User: The target is a helix-turn-helix domain-containing protein.

Target sequence: MSDDTVKMQKAIGERIKYMRQRVKLSQEGLADKIGVNRAVMSRIENGTRPVRDIELSSLADVFEVTTDYLLGRKTDLGSVPVAAHIDGNLDDLTDEERQEINDYIEFKKAQYKKRHEKD

Starting antibody Fv, numbered sequentially along each chain: VH: QVQLVQSGAEVKKPGASVKVSCKASGYTFTDYVINWVRQATGQGLEWMGWMTPGDGDTGYAQKFQGRVTMTRNTSISTAYMELSSLRSEDTAVYYCAREVLPDEDLYDFYMDVWGQGTTVTVSS VL: QSVLTQPPSVSAAPGQKVTISCSGSSSNIGSRKVYWYQQLPGTAPKLLIYSNNKRPSGIPDRFSGSKSGTSATLGITGLQTGDEADYYCGTDEDSPIGAAVFGGGTKLTVL

Predicted complex (target, then binder):
């Protein structure tokens, strides 16, 4: 496995954990919803067990986001109106605070695209 | 009490296969990951892979990919490790070990309970 | 060659203190938690330390662990002849399958 694959799996796992906490599910609760046990869920979140395509689809449904979001791809809204911009100056924020805002924006874009899928 | 009991010693010729069993008791077998670790005489510990008894999924060390198969029978709480195309350097004690189920968000994956070991000798 | 480097042997007299080092890298010890195993002659390994410095129930407090950067240390005070064993450090490696990695082991002799 390449170093890029390792980094991708860790990033996917971190996004899954983020989304699980955001929707207020325990690891066991999420594991039950996607058909794995908690030991497997823990490894998926740690990036030490690759998420399978069926599991990824189930996670996207549970979290109400696109699979592209879970894979770390930026959501392209195309001709759909852009979401509201943040009012104010972002330069005063810490790097951590700025990253949190960007993560929330990407989540909302992924949620919007999922809810408006034509296919 | 939590216990892993392994099958007895094996003597094999080069080119053969060996299948070691590991029977779990004292806990819910399908909740915990099982690891396999081997140790050649006078040598250190070498991790071979993990198997998740609940769904039978596996992760093998690259060195053993293609030669090792880890399985289980959940109805008798037993894990298995099969190593094929044996060579003299495969002579070792083979251990099964239960991986801890970490507290949520801690992500610790150490082995808290070990089987007694199974000696496999490969000689012509 | 082991991914984690330990001295091959250490020795000390009963009642004395020893430390056993374990050197790794940023992809293992540097980013992961360290555990230690004791292997008495002719027996399976036994968990001694987990999460860098925590002891399972039944392990006396004369066994201690620490981690700094990419290195870890097992400390043993009040040495007893029954402590004569091989000691292995271990951790996870950043990899797709979360491979467990071990040190080469340190043989402790109590003279």
């Amino acid at each position: 496995m390449s170093d890029d694959t390792v980094k991708m799996q860790k990033a996917i796992g971190e996004r899954i954990k983020y989304m699980r906490q955001r929707v207020k599910l325990s690891q066991e609760g999420l594991a039950d919803k996607i058909g794995v046990n908690r030991a497997v869920m823990s490894r998926i979140e740690n990036g030490t067990r690759p998420v399978r395509d069926i599991e990824l689809s189930s996670l996207a449904d549970v979290f109400e986001v696109t699979t592209d979001y879970l894979l770390g791809r930026k959501t392209d809204l195309g001709s759909v109106p852009v979401a509201a911009h943040i009012d104010g100056n972002l330069d005063d924020l810490t790097d951590e605070e700025r990253q949190e805002i960007n993560d929330y924006i990407e989540f909302k874009k992924a949620q919007y695209k999922k809810r408006h899928e034509k296919d | 009490q939590v216990q892993l009991v392994q099958s007895g010693a094996e003597v094999k010729k080069p080119g053969a296969s060996v299948k070691v069993s590991c029977k779990a008791s004292g806990y819910t077998f399908t909740d915990y990951v099982i690891n396999w670790v081997r140790q050649a005489t006078g040598q250190g510990l070498e991790w071979m892979g993990w198997m998740t008894p609940g769904d039978g999924d596996t992760g093998y060390a690259q060195k053993f990919q293609g030669r090792v198969t880890m399985t289980r029978n959940t109805s008798i709480s037993t894990a298995y490790m099969e190593l094929s195309s044996l060579r003299s350097e495969d002579t070792a004690v083979y251990y099964c070990a239960r991986e801890v189920l970490p507290d949520e968000d801690l992500y610790d994956f150490y082995m808290d309970v070990w089987g007694q070991g199974t000696t496999v000798t490969v000689s012509s | 060659q082991s991914v984690l480097t330990q001295p091959p042997s250490v020795s000390a007299a009963p009642g004395q203190k020893v430390t056993i080092s374990c050197s790794g890298s940023s992809s293992n010890i540097g980013s992961r938690k360290v555990y230690w195993y004791q292997q008495l002659p002719g027996t399976a390994p036994k968990l001694l330390i987990y999460s860098n410095n925590k002891r399972p129930s039944g392990i006396p407090d004369r066994f201690s662990g620490s981690k700094s950067g990419t290195s870890a240390t097992l400390g043993i005070t009040g040495l007893q002849t029954g402590d004569e064993a091989d000691y292995y450090c271990g951790t996870d490696e950043d990899s797709p399958i979360g491979a467990a990695v071990f040190g080469g082991g340190t043989k402790l002799t109590v003279l």

All structures and binding outcomes here are computed rather than measured. With H: and L: marking the antibody's heavy and light chains, and target residues unprefixed, what does H:T52I/H:E104D do?

Expert: Predicted affinity decreases. In the starting design, H:Thr52 rests against Val40, while H:Glu104 forms a salt bridge with Arg20 and a hydrogen bond to the Gln27 backbone. The shorter aspartate may not reach those partners, but the variant has no reliable binding pose, and neither change is isolated.

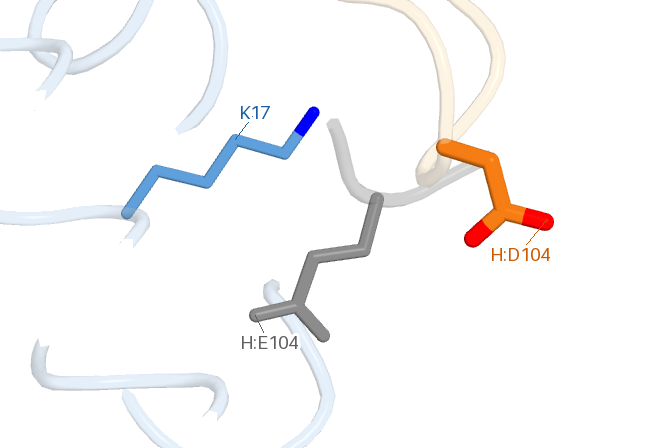
H:E104D near Lys17, with the old binder laid onto the new pose, the old side chain gray, the new one orange and target residues blue. The close-ups each come from a single predicted structure, whose polar contacts are dashed; the discussion ignores those that don't recur across predictions.

User: What about H:E99W/H:F109D?

Expert: This variant ranks far lower than the start. It gives up the salt bridge from H:Glu99 to Arg43 and the H:Phe109 ring lying against Ser42, Arg43 and Asn46. Both losses plausibly matter, though the pose is too uncertain to assign new contacts.

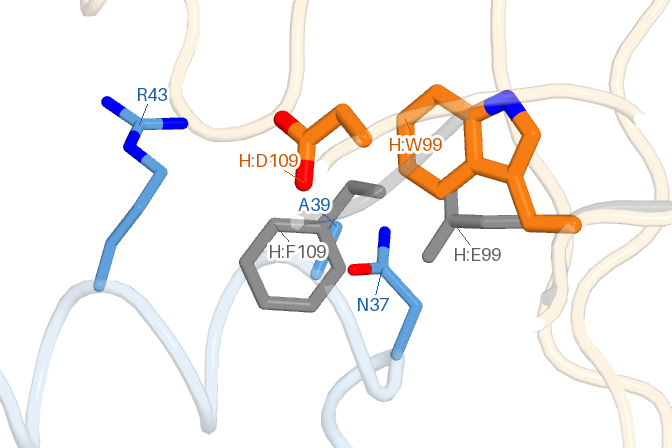
H:F109D and H:E99W with Asn37, Ala39 and Arg43, the old binder overlaid on the new pose.

User: How does H:D57T/H:E104L fare?

Expert: Predicted binding is greatly reduced. H:Asp57 pairs with Arg49 and Arg52, and H:Glu104 with Arg20. Neutral replacements cannot form these salt bridges, a likely explanation, although no dependable pose emerges.

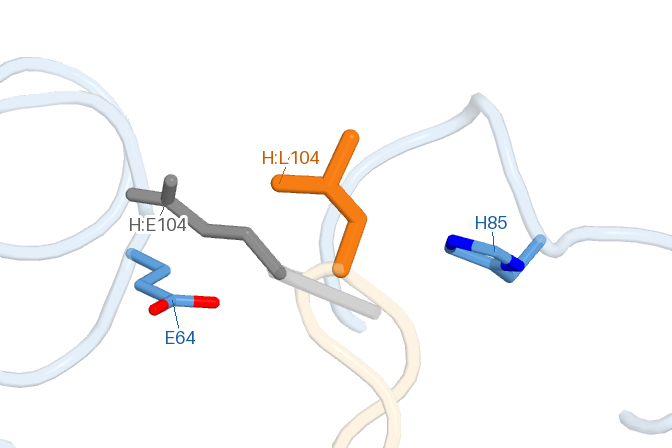
H:E104L with Glu64 and His85, the old binder superimposed on the new pose.

User: And H:G54L/H:Y107K/H:F109R?

Expert: It is expected to be a much weaker binder. H:Gly54 has no consistent contact, but H:Tyr107 and H:Phe109 both cover Ser42 and Asn46, and the tyrosine hydrogen-bonds to Glu45. Positive charges near Lys17 and Arg43 probably suit this patch poorly, though the new residues cannot be placed with confidence.

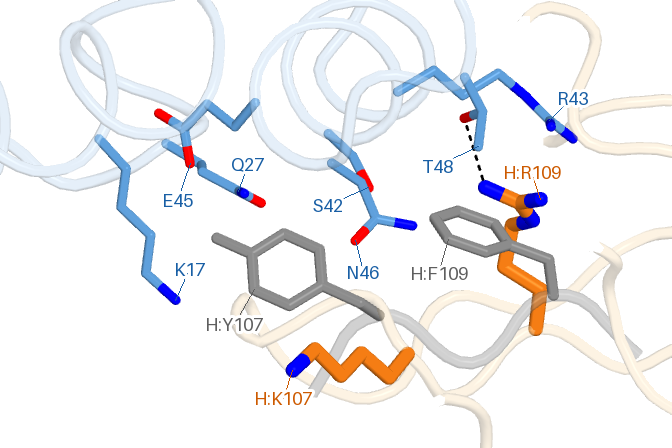
H:Y107K and H:F109R with Lys17, Ser42, Arg43, Glu45 and Asn46.

User: What happens with H:F109Y?

Expert: Predicted affinity increases, making this the best design so far. Tyrosine keeps the ring against Ser42, Arg43 and Asn46 and adds hydrogen bonds to the side chain and backbone of Ser42. Its hydroxyl appears to satisfy polar groups that phenylalanine only covers. A backbone hydrogen bond also forms between L:Pro96 and Arg49.

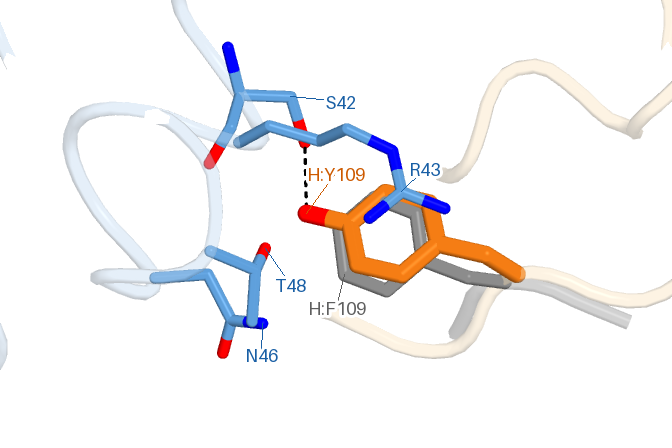
H:F109Y with Ser42, Arg43, Asn46 and Thr48.

User: Keeping H:Tyr109, what does L:I97V do?

Expert: Predicted binding is essentially unchanged, and the change is not kept. L:Ile97 makes a backbone hydrogen bond to Arg43, whereas valine only grazes Arg43 and Thr48. The bond from L:Pro96 to Arg49 also disappears, suggesting that neither bond contributes much.

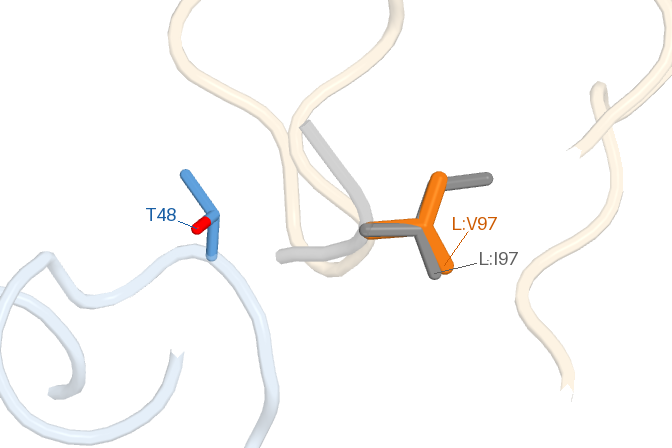
L:I97V beside Thr48.

User: What about H:T52I/L:D92Y/L:I97V?

Expert: The variant ranks higher, and all three changes carry forward. H:Ile52 touches Ala39 as well as Val40, a reasonable setting for a nonpolar side chain. L:Tyr92 hydrogen-bonds to Asn46 and leans on Thr48, where aspartate has no lasting contact. L:Val97 retains the backbone bond to Arg43. The added packing may explain the gain, but no single change can take the credit.

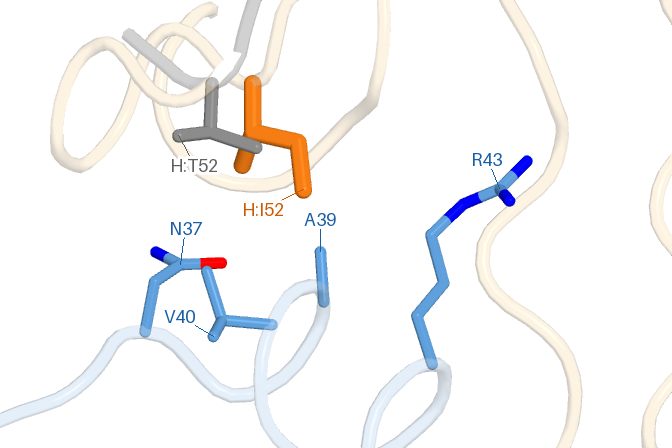
H:T52I with Asn37, Ala39, Val40 and Arg43.

User: How does H:G54F/H:P102S/H:E104D compare?

Expert: It is predicted to bind far more weakly than the best design so far. H:Phe54 gains packing against Val36, Asn37 and Val40, but H:Ser102 loses proline's backbone hydrogen bond to Arg38. H:Asp104 pairs with Arg38, abandoning glutamate's contacts with Arg20, Ser26 and Gln27, and H:Tyr107 loses its bond to Glu45. Disturbance of this loop, CDR-H3, seems to outweigh the new packing.

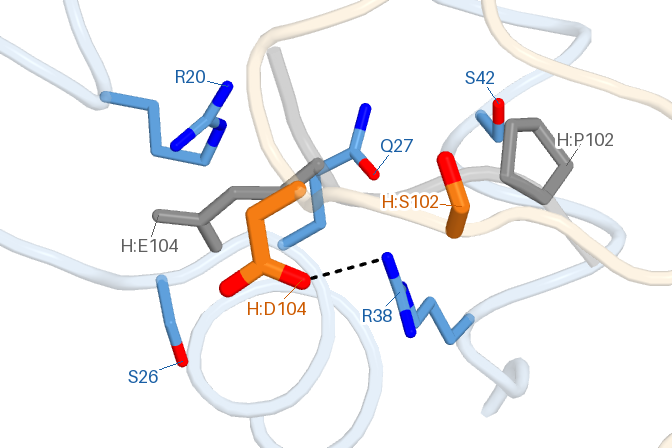
H:E104D and H:P102S with Arg20, Ser26, Gln27, Arg38 and Ser42.

User: And H:D57E/L:R32F?

Expert: Predicted affinity decreases sharply. H:Glu57 still pairs with Arg49 and Arg52. L:Phe32 removes a positive charge near Lys10 but forfeits arginine's hydrogen bond to Asn46. Elsewhere, H:Thr30 loses its bond to Asn37, H:Trp50 its packing against Arg49, and H:Glu104 its salt bridge to Arg20, so the pair may shift how the whole antibody sits.

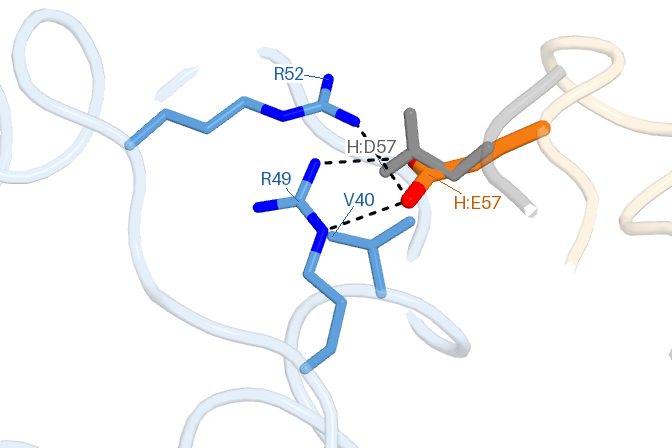
H:D57E with Val40, Arg49 and Arg52.

User: What does H:G54F/H:L106D do?

Expert: Predicted binding is improved, and this becomes the best design so far. Where glycine scarcely reaches Asn37, H:Phe54 lies against Val36 and Asn37, plausibly burying more surface under CDR-H2. H:Asp106 just brushes Ser42, replacing a leucine with no regular partner. H:Asp55 gains a salt bridge to Arg52, while L:Tyr92 loses its contacts with Asn46 and Thr48.

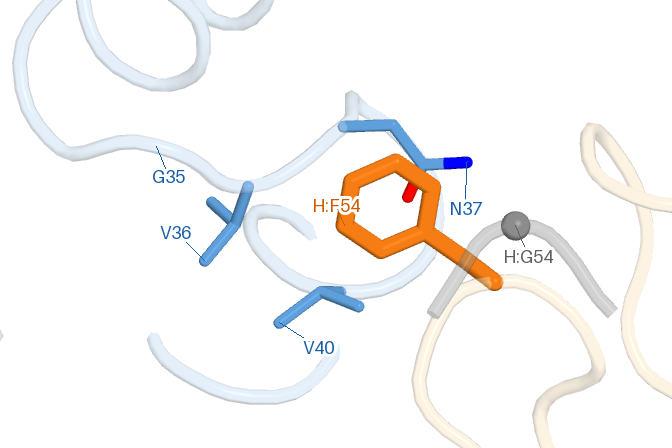
H:G54F with Gly35, Val36, Asn37 and Val40.

User: From there, what about H:D103W/H:Y109W?

Expert: That variant ranks far lower. Either residue at H:103 makes only glancing contact with Arg38. H:Trp109 still covers Arg43 and Asn46 but lacks tyrosine's hydrogen bonds to Ser42, and light-chain backbone bonds to Gln9 and Arg43 vanish. The bulkier ring may fit poorly, although the two changes cannot be separated.

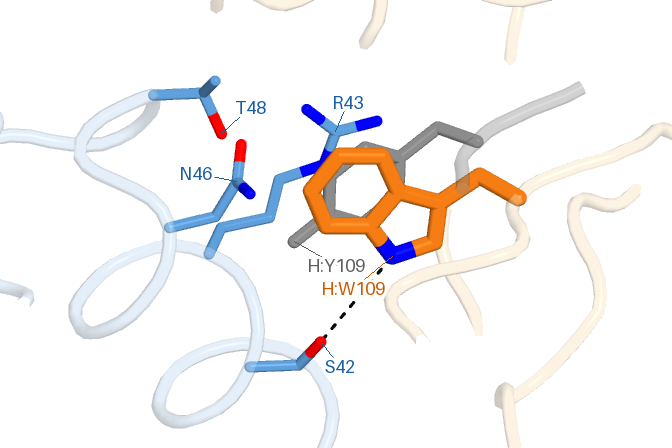
H:Y109W with Ser42, Arg43, Asn46 and Thr48.

User: What happens with H:F54G?

Expert: It is expected to be a weaker binder, so phenylalanine stays. Returning to glycine trades the packing against Val36 and Asn37 for a faint touch on Asn37. As the only change, it shows that H:Phe54 itself contributes to predicted affinity.

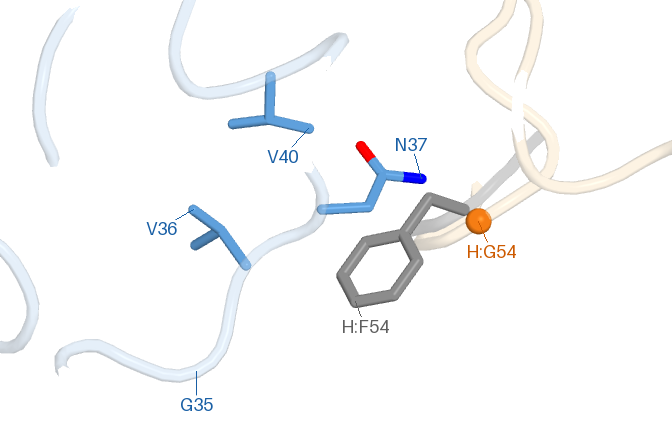
H:F54G with Gly35, Val36, Asn37 and Val40.

User: How does H:D55E/H:P102L fare?

Expert: Predicted binding is strongly reduced. Like aspartate, H:Glu55 pairs with Arg49 and Arg52 and sits near the target's own Glu55. H:Leu102 loses the backbone bond to Arg38, and although H:Leu101 picks one up, it leaves Ala39, while H:Tyr107 loses its bond to Glu45. These losses also accompany serine at H:102, hinting that rigid proline shapes the loop, though neither replacement occurs alone.

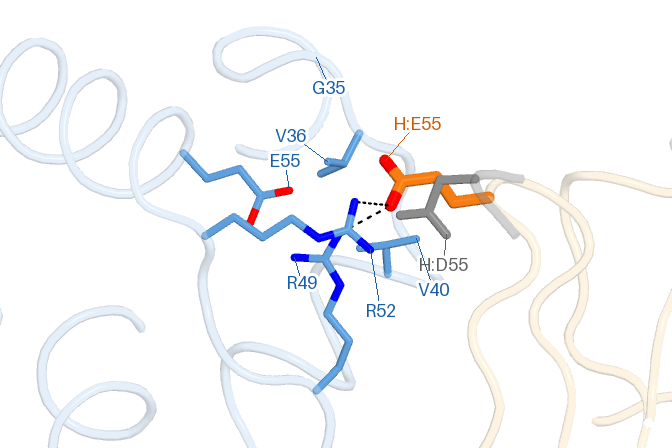
H:D55E with target residues Val36, Val40, Arg49, Arg52 and Glu55.

User: And L:P96D?

Expert: It ranks about the same and is not adopted. Aspartate keeps proline's contact with Met1 and its backbone hydrogen bond to Gln9, but drops the packing against Val6, which apparently matters little.

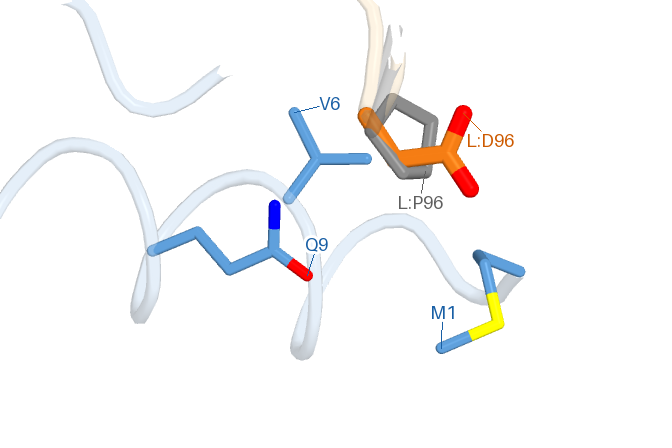
L:P96D with Met1, Val6 and Gln9.

User: What about L:P96W?

Expert: Predicted affinity holds roughly level, and proline stays. Tryptophan keeps only the Met1 contact, and L:Val97 loses its backbone bond to Arg43. With both a small acid and a large ring tolerated, this part of CDR-L3 looks permissive.

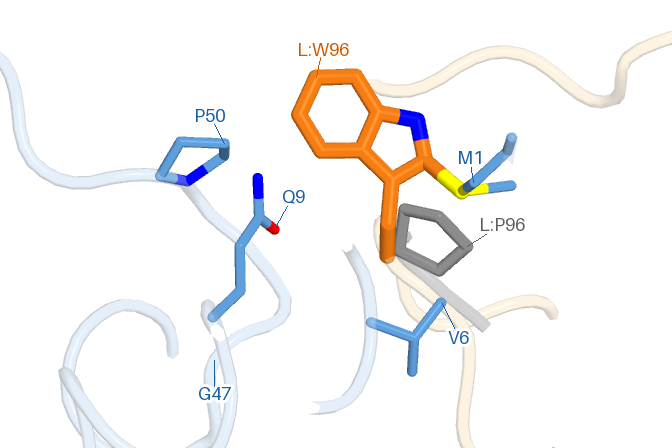
L:P96W with Met1, Val6, Gln9, Gly47 and Pro50.

User: What does H:D57F/H:D105F do?

Expert: The variant is predicted to bind more weakly. H:Phe57 rests against Arg49 and Pro50 in place of salt bridges to Arg49 and Arg52. H:Phe105 touches Gln21 and makes a backbone bond to Lys17, but loses aspartate's salt bridge to Arg20 and hydrogen bond to Gln21. H:Asp55 also parts from Arg52. The new packing seems insufficient to replace the charge pairing.

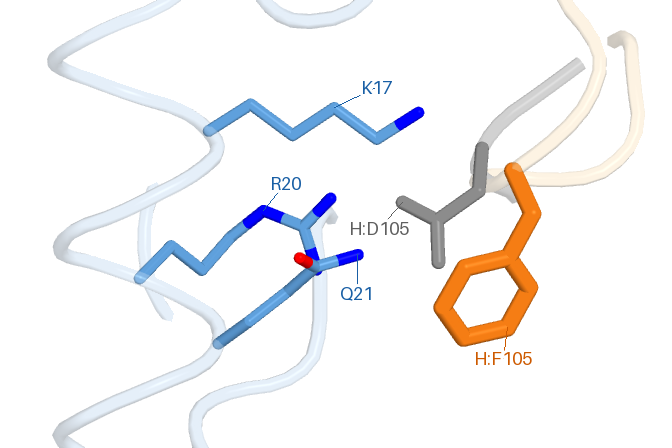
H:D105F with Lys17, Arg20 and Gln21.

User: Which design is best overall?

Expert: The one carrying H:T52I/H:G54F/H:L106D/H:F109Y/L:D92Y/L:I97V. It ranks far higher than the start, and its interface is predicted with confidence.

Its sequence: VH: QVQLVQSGAEVKKPGASVKVSCKASGYTFTDYVINWVRQATGQGLEWMGWMIPFDGDTGYAQKFQGRVTMTRNTSISTAYMELSSLRSEDTAVYYCAREVLPDEDDYDYYMDVWGQGTTVTVSS VL: QSVLTQPPSVSAAPGQKVTISCSGSSSNIGSRKVYWYQQLPGTAPKLLIYSNNKRPSGIPDRFSGSKSGTSATLGITGLQTGDEADYYCGTYEDSPVGAAVFGGGTKLTVL

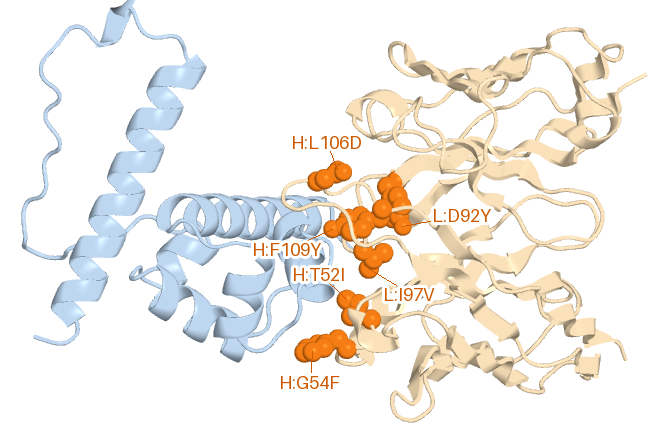
The whole final complex, with the target pale blue, the binder pale orange and side chains that differ from the start as orange spheres.

User: What does this target want from a binder?

Expert: The predictions favor acidic side chains facing its arginines: H:Asp55 and H:Asp57 at Arg49 and Arg52, H:Glu99 at Arg43, and H:Glu104 and H:Asp105 at Arg20. They also favor tyrosines at H:107 and H:109, which combine packing with hydrogen bonds along the helix from Ser42 to Asn46. Nonpolar H:Ile52, H:Phe54 and H:Leu101 cover the stretch from Val36 to Val40, H:Trp50 lies against Arg43 and Arg49, and H:Pro102 offers its backbone to Arg38.

The evidence is clearest for H:Tyr109 and H:Phe54, each isolated by a single change. The other preferences rest on contacts and combined changes. L:96 and L:97 tolerate the replacements tried.

The predictions disfavor variants that neutralize the arginine-facing acids, shorten H:Glu104, replace H:Pro102, put charges at H:107 or H:109, or enlarge H:109 to tryptophan. Keeping a residue's charge does not guarantee a variant's predicted affinity, so each change is best judged along with what the rest of the interface loses.